Researcher: The target is the magnesium and cobalt transport protein CorA from an unclassified Paenibacillus.
Target sequence: MSELSPKERLYWLMELLIRKEIETSKFCDEFYQTYEHDLNEDLSDIEKTLFMEISHKGSRFSEFHEDHLQYPGVYVTDLDIRSLVLDSWTKLKGR
Starting antibody Fv, heavy and light chains: VH: EVQLVESGGGLIQPGGSLRLSCAASGLSLSNNGISWVRQAPGKGLEWVSVLLKSGRTYYAGSVKGRFTISRDNSKNTLYLQMNSLRAEDTAVYYCARTSRPFFFDVWGQGTTVTVSS VL: DIQMTQSPSSLSASVGDRVTITCRASQSIDNYLNWYQQKPGKAPKLLIYAASYLQSGVPSRFSGSGSGTDFTLTISSLQPEDFATYYCQQDFEPFGITFGPGTKVDIK
Every structure here is computed, and any effect on binding is a computational prediction, not a measurement. The first step puts two mutations into light CDR-L3: Asp91 to Glu and Pro94 to Ser. Report the expected binding outcome relative to the template, here the starting design.

Modeller: Likely comparable to the template, by prediction, so the starting design stays. Residues are numbered sequentially along each chain. Light Asp91 forms a salt bridge with target Arg60, and Glu91 keeps it, presumably because both side chains are negatively charged. Light Pro94 lies against target Tyr32 and Ser59; Ser94 gives up Ser59 but hydrogen-bonds to Tyr32. Heavy Tyr58 loses its own contact with Tyr32.

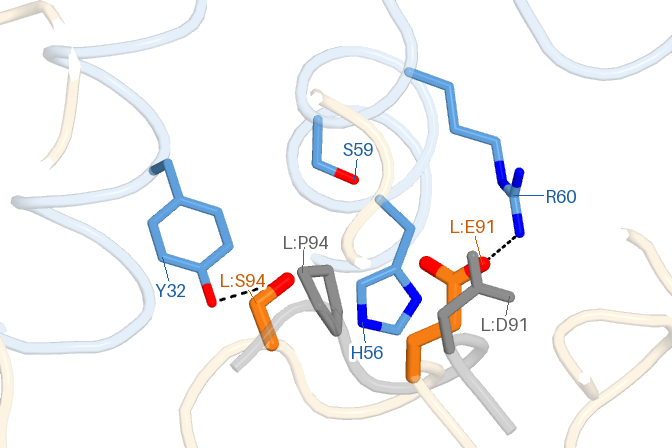
Light Asp91 to Glu and Pro94 to Ser beside target Tyr32, His56, Ser59 and Arg60, with old side chains in gray, new ones in orange and target residues in blue. Each close-up shows one of several predicted models, with close polar atoms joined by dashes; some don't hold up in repeat predictions, and the text doesn't count them.

Researcher: The next step changes heavy Ser99 to Met, in CDR-H3. Is binding to the target preserved?

Modeller: Preserved and improved, the model predicts, so Met99 enters the template. Ser99 makes only a faint contact with target Tyr75, whereas Met99 reaches Tyr71 and rests against it. A longer, greasy side chain plausibly suits that aromatic surface better than a small polar one. The light chain shifts too: Asn31 and Tyr32 gain hydrogen bonds to Arg60 and the backbone of His56, while Asp91 loses its salt bridge with Arg60.

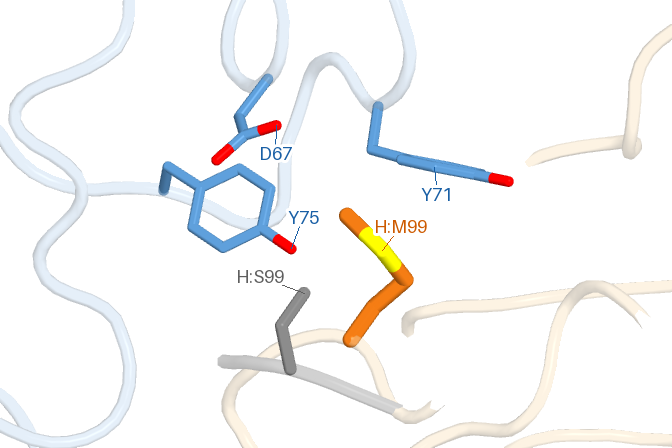
Heavy Ser99 to Met, shown with target Asp67, Tyr71 and Tyr75.

Researcher: Staying in CDR-H3, take heavy Met99 to Leu together with heavy Arg100 to Gln. Keep or toss, binding-wise?

Modeller: Toss; predicted binding worsens, and the template keeps Met99 and Arg100. Leu99 still lies against target Tyr71. At position 100 the change is larger: Arg100 has a salt bridge with target Asp29 and a hydrogen bond from its own backbone to Tyr75, and Gln100 retains only slight contacts with Ser59 and Tyr75. Neutral glutamine cannot replace the charge pairing, which may contribute, but the two mutations came together and the loss can't be assigned to either.

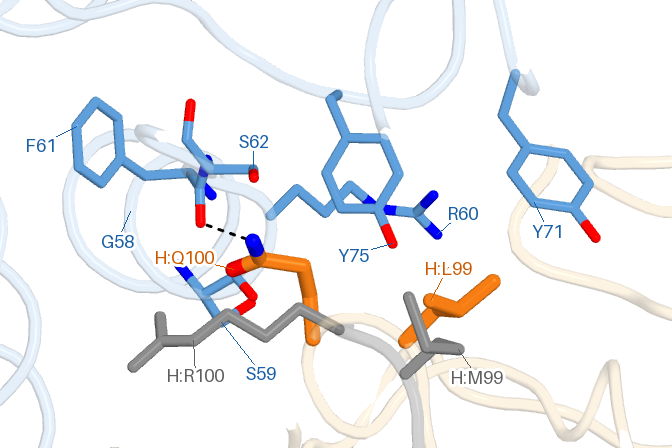
Heavy Met99 to Leu and Arg100 to Gln near target Gly58, Ser59, Arg60, Phe61, Ser62, Tyr71 and Tyr75.

Researcher: Now two light-chain mutations: Tyr32 to Lys in CDR-L1 and Tyr53 to Glu in CDR-L2. How is binding affected?

Modeller: Negatively, according to the prediction, so neither is carried forward. The side chain of light Tyr32 hydrogen-bonds to the backbone of target His56 and lies against Arg60. Lys32 still touches Arg60 but loses that hydrogen bond, and it brings one positive charge close to another, a likely source of repulsion. Light Tyr53 rests on target Pro72 and Gly73, while Glu53 holds no steady contact. Again, the pair can't be separated.

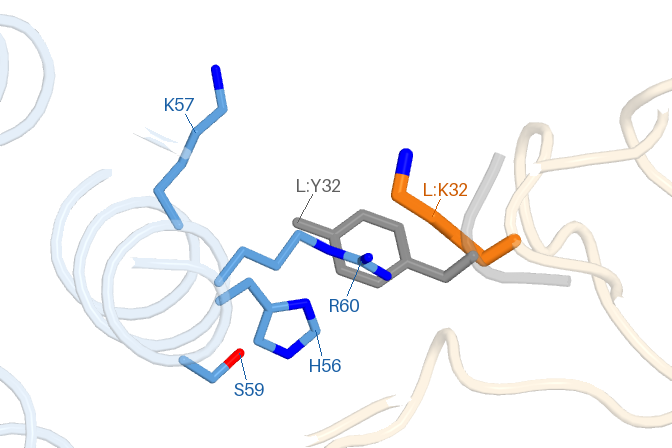
Light Tyr32 to Lys, with target His56, Lys57, Ser59 and Arg60.

Researcher: The next step pairs light Tyr49 to Trp, a framework position, with light Phe92 to Tyr in CDR-L3. Does that give the target a stronger partner than the template?

Modeller: No, a weaker one is predicted, and the template is unchanged. In it, light Tyr49 sits against target Tyr71 and Val74, and light Phe92 covers His56 while its backbone hydrogen-bonds to the same residue. Neither new side chain is placed reliably by the model, so the contacts can't say what goes wrong, or which mutation is responsible.

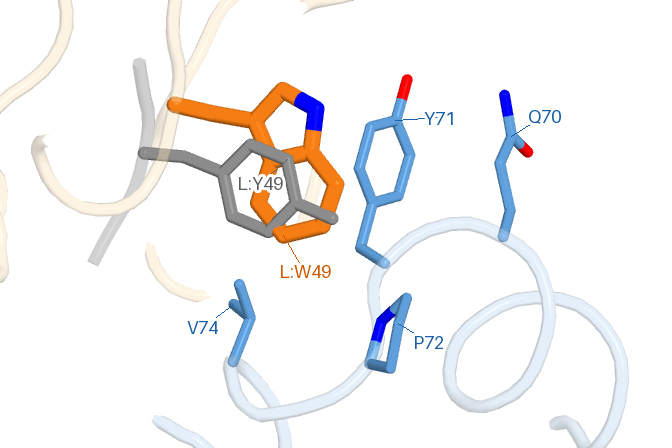
Light Tyr49 to Trp beside target Gln70, Tyr71, Pro72 and Val74.

Researcher: Take light Ala50 to Gly in CDR-L2 with light Pro94 to Asn in CDR-L3. Does the pair cost anything in binding?

Modeller: Yes, binding is predicted to be lost, so Ala50 and Pro94 remain. Asn94 matches Pro94 in the model, with a backbone hydrogen bond to target Tyr32 and contact with that ring. Gly50 drops the light touches Ala50 makes on Arg60, Gly73 and Val74. Nearby, light Asn31 loses its hydrogen bond to Arg60 and light Tyr53 its contact with Pro72. Glycine's extra flexibility might loosen this region, but the pairing leaves that open.

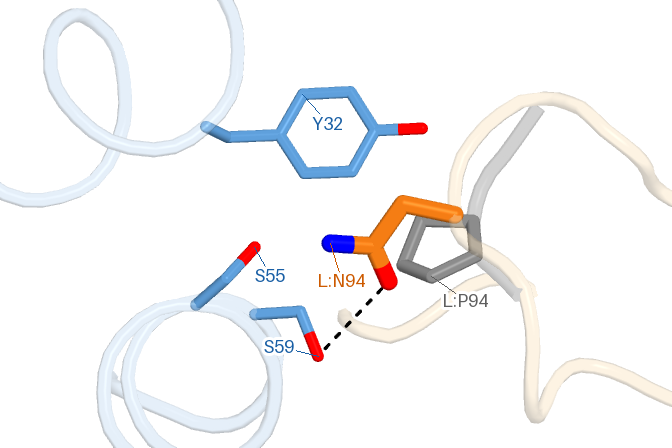
Light Pro94 to Asn, shown with target Tyr32, Ser55 and Ser59.

Researcher: This step combines heavy Lys53 to Tyr in CDR-H2 with light Phe95 to Ser in CDR-L3. Report the expected outcome.

Modeller: Likely improved relative to the template, by prediction, and both mutations are carried forward. Heavy Lys53 only grazes target Phe64; Tyr53 settles against it and hydrogen-bonds to Glu63. Light Phe95 lies on target Tyr32, while Ser95 touches and hydrogen-bonds to both Tyr32 and His37. Heavy Arg56 also gains a salt bridge with Asp29. An aromatic ring facing Phe64 and a small polar group between Tyr32 and His37 are both plausible helps, though nothing isolates either one.

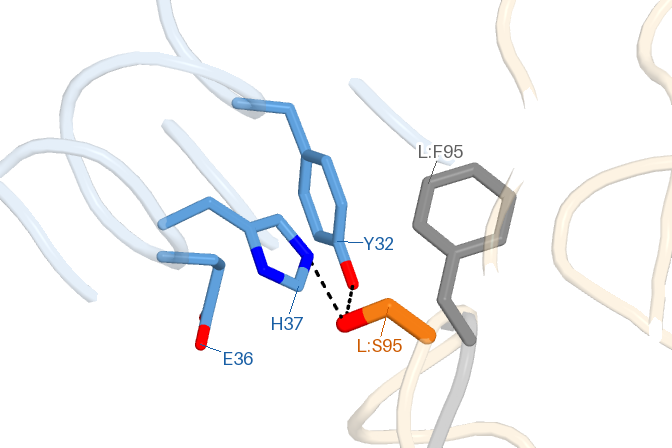
Light Phe95 to Ser, with target Tyr32, Glu36 and His37.

Researcher: Heavy Tyr58 to Trp, in CDR-H2, is alone in the next step. Is binding preserved?

Modeller: Yes, essentially preserved in the prediction, so the template keeps Tyr58. Tyr58 lies against target Tyr32 and His37 and hydrogen-bonds to Gln33. Trp58 keeps Tyr32 and the hydrogen bond but leaves His37. Around it, heavy Arg56 loses its salt bridge with Asp29, while heavy Leu52, Tyr53 and Ser54 pick up contacts with Asp29, Ser25 and Lys26. Trp is also a neutral aromatic, which may be why the swap is tolerated.

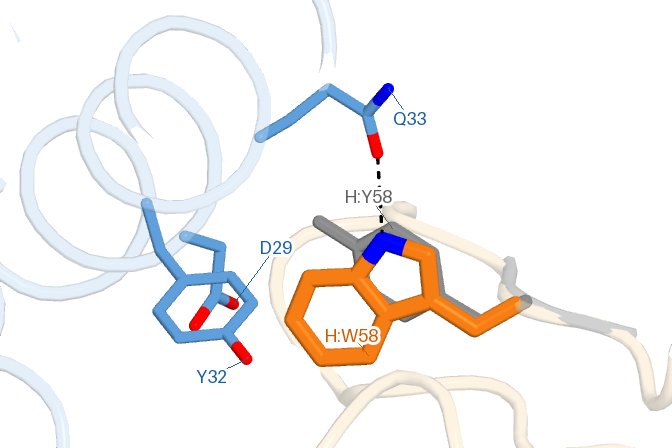
Heavy Tyr58 to Trp near target Asp29, Tyr32 and Gln33, with the old binder laid onto the new pose.

Researcher: Back to the light chain, with Tyr32 to Arg in CDR-L1 and Pro94 to Trp in CDR-L3. Keep or toss?

Modeller: Toss; the model expects weaker binding, and the template stands. The contacts alone suggest otherwise: Arg32 keeps the hydrogen bond to the backbone of target His56 and adds one to Ser59, and Trp94 touches both Tyr32 and Ser59. But Arg32 also sits close to target Arg60, and like charges repel, which may offset the gains. Trp94's bulk could matter as well; the step doesn't separate them.

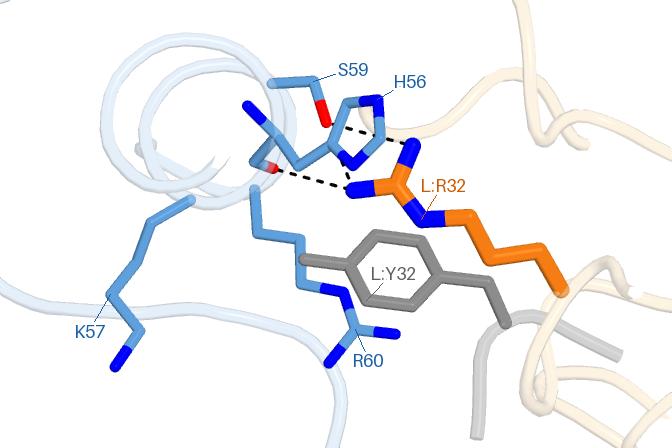
Light Tyr32 to Arg beside target His56, Lys57, Ser59 and Arg60.

Researcher: Next is heavy Arg56 to Tyr, in CDR-H2. How is binding affected?

Modeller: It isn't, really, as far as the prediction goes, so Arg56 stays. Arg56 makes salt bridges with target Asp29 and Glu30 and hydrogen-bonds to Gln33. Tyr56 can't form salt bridges, yet it touches all three residues and hydrogen-bonds to Glu30. Heavy Arg100 meanwhile forms a salt bridge with Asp29, which may make up for some of the lost charge pairing.

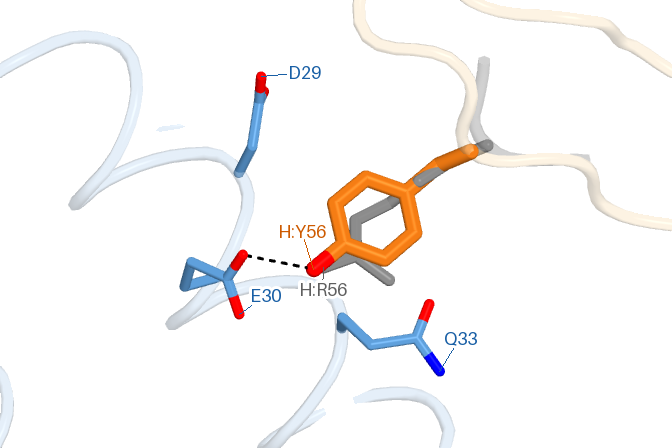
Heavy Arg56 to Tyr, shown with target Asp29, Glu30 and Gln33.

Researcher: Light Ala50 to Thr, in CDR-L2, is the next single mutation. Does it give the target a stronger partner?

Modeller: No, a weaker one, by prediction, and Ala50 remains in the template. Ala50 makes slight contacts with target Arg60, Gly73 and Val74, and Thr50 keeps only the one with Val74. Neighbors lose ground too: heavy Phe103 leaves Val74 and light Tyr53 leaves Pro72. Threonine's extra size may disturb a closely fitted spot.

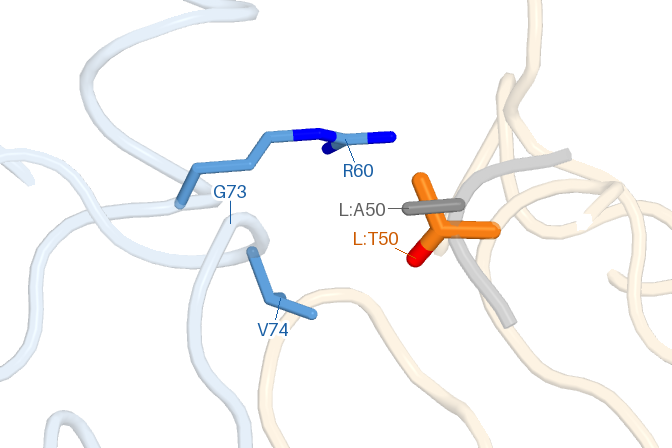
Light Ala50 to Thr, with target Arg60, Gly73 and Val74.

Researcher: Light Ser95 to Asp, in CDR-L3, revisits a position changed earlier. Does it cost anything in binding?

Modeller: Yes, predicted binding is lost, so Ser95 stays. Asp95 still touches and hydrogen-bonds to target His37, but every contact Ser95 has with Tyr32 disappears, including the one from its backbone. The added negative charge may also be unwelcome with target Glu36 nearby.

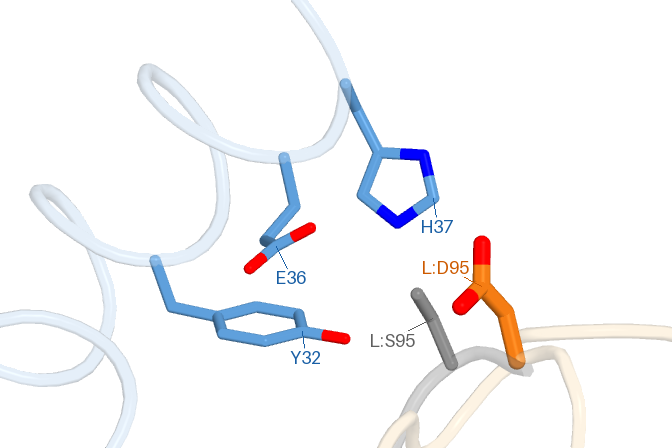
Light Ser95 to Asp near target Tyr32, Glu36 and His37.

Researcher: Consider heavy Ser54 to Pro, in CDR-H2. What is the expected outcome?

Modeller: Likely comparable to the template, the model says, which leaves Ser54 in place. Both residues make only a marginal contact with target Asp29, so little is at stake in the side chain itself. Heavy Arg56 lets go of Asp29 while heavy Arg100 forms a salt bridge with it, perhaps one positive charge standing in for another.

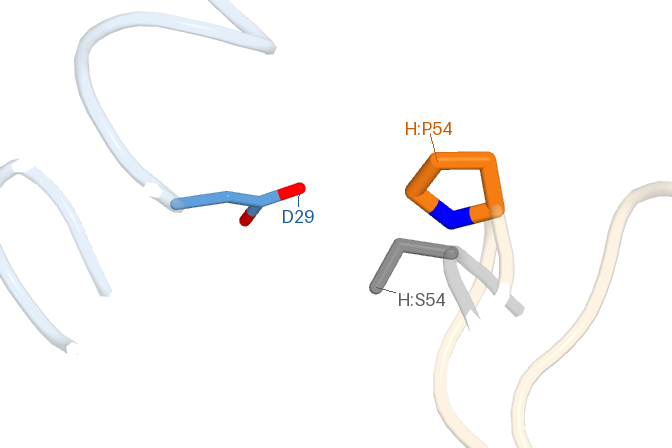
Heavy Ser54 to Pro beside target Asp29.

Researcher: Light Tyr49 to Lys returns to the framework position, this time alone. Is binding preserved?

Modeller: No, it's reduced, and by a large margin in the prediction; Tyr49 stays. Lys49 still lies against target Tyr71 and Val74, just as Tyr49 does, so the contact list doesn't account for the size of the drop. A likely reason is that a charged chain is a poor replacement for an aromatic ring on this largely nonpolar patch. Heavy Met99 also loses its contact with Asp67.

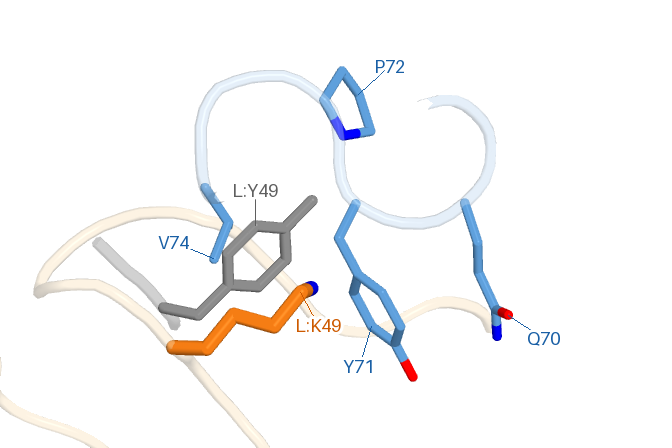
Light Tyr49 to Lys, shown with target Gln70, Tyr71, Pro72 and Val74.

Researcher: Heavy Tyr58 to Glu tests CDR-H2 again. Keep or toss?

Modeller: Toss; binding is predicted to worsen, and Tyr58 is retained. Glu58 still touches target Tyr32 and hydrogen-bonds to His37, but the hydrogen bond to Gln33 is gone, and heavy Arg56 loses its salt bridge with Glu30. A negative charge probably sits badly near the acidic Asp29 and Glu30, a problem neutral Trp58 didn't pose.

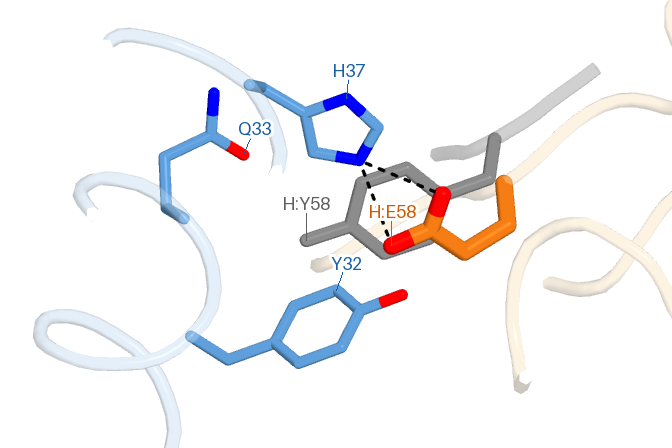
Heavy Tyr58 to Glu, with target Tyr32, Gln33 and His37.

Researcher: Now light Pro94 to Gly, in CDR-L3. How is binding affected?

Modeller: Positively, by prediction, so Gly94 joins the template. The contacts don't explain it. Pro94 lies against target Tyr32; Gly94 has no side chain to do so and offers a backbone hydrogen bond to Tyr32 instead. Light Ser95 loses its hydrogen bonds to Tyr32, and heavy Pro101 leaves Ser59. Perhaps the more flexible glycine lets the loop settle more easily, but that is a guess.

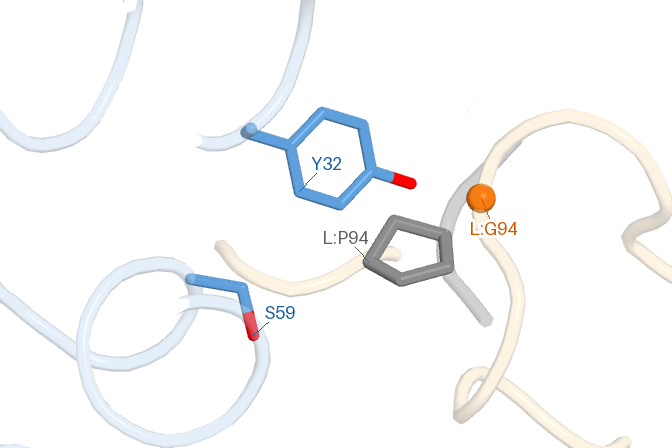
Light Pro94 to Gly near target Tyr32 and Ser59.

Researcher: Heavy Arg56 to Tyr comes up again, now with Gly94 in the template. Is it a stronger partner this time?

Modeller: No, an equivalent one, the prediction says, so Arg56 stays. As before, Tyr56 trades the salt bridges with target Asp29 and Glu30 for a hydrogen bond to Glu30 and contact with Asp29, Glu30 and Gln33. One small relief is that light Glu93 no longer sits close to the like-charged target Glu36. A polar aromatic seems able to stand in for arginine here.

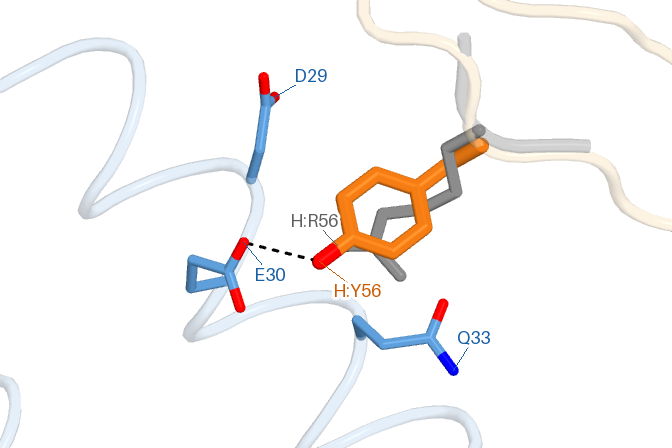
Heavy Arg56 to Tyr in the Gly94 template, beside target Asp29, Glu30 and Gln33.

Researcher: Which design is the overall best, and how does it compare with the start?

Modeller: The template as it now stands, carrying heavy Lys53 to Tyr and Ser99 to Met, and light Pro94 to Gly and Phe95 to Ser. It is predicted to bind far better than the starting design, though confidence in the modelled interface is only moderate.
Final heavy and light chains: VH: EVQLVESGGGLIQPGGSLRLSCAASGLSLSNNGISWVRQAPGKGLEWVSVLLYSGRTYYAGSVKGRFTISRDNSKNTLYLQMNSLRAEDTAVYYCARTMRPFFFDVWGQGTTVTVSS VL: DIQMTQSPSSLSASVGDRVTITCRASQSIDNYLNWYQQKPGKAPKLLIYAASYLQSGVPSRFSGSGSGTDFTLTISSLQPEDFATYYCQQDFEGSGITFGPGTKVDIK

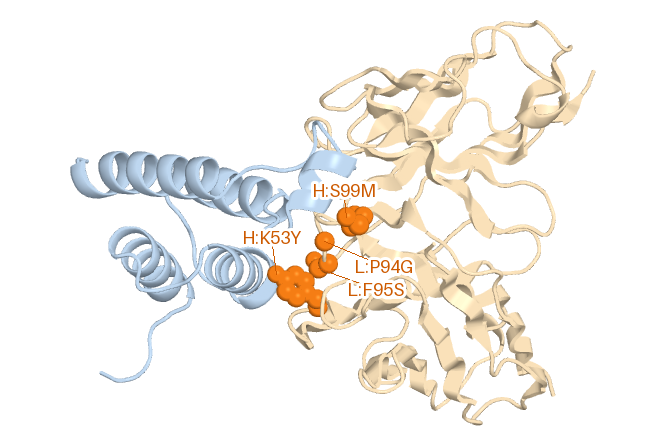
The whole final complex, with the target in pale blue, the binder in pale orange and the side chains that differ from the start as orange spheres.

Researcher: So what does this target want from a binder?

Modeller: The predictions favor uncharged, mostly aromatic or greasy side chains around target Tyr71 and Val74. Light Tyr49 belongs there: Lys is strongly disfavored, and Trp fared worse in a pair. Heavy Met99 suits Tyr71 better than Ser; Leu remains unresolved because it was tried only alongside the loss of Arg100. Light Ala50 is best left alone, since Thr is disfavored and Gly did poorly in a pair.

Near target Arg60, light Tyr32 looks preferable to Lys or Arg, though both were tested in pairs. Around the acidic Asp29 and Glu30, heavy position 56 accepts Arg or Tyr, and heavy position 58 wants a neutral aromatic, Tyr or Trp, rather than Glu. Heavy Tyr53 against Phe64 and light Ser95 near Tyr32 and His37 arrived together, so their shares of the gain are unknown, but Asp at light 95 is disfavored. At light 94, Gly is favored over Pro for reasons the contacts don't show.

Above all, avoid placing a charge beside a like charge on the target, and don't judge a mutation by its number of contacts alone.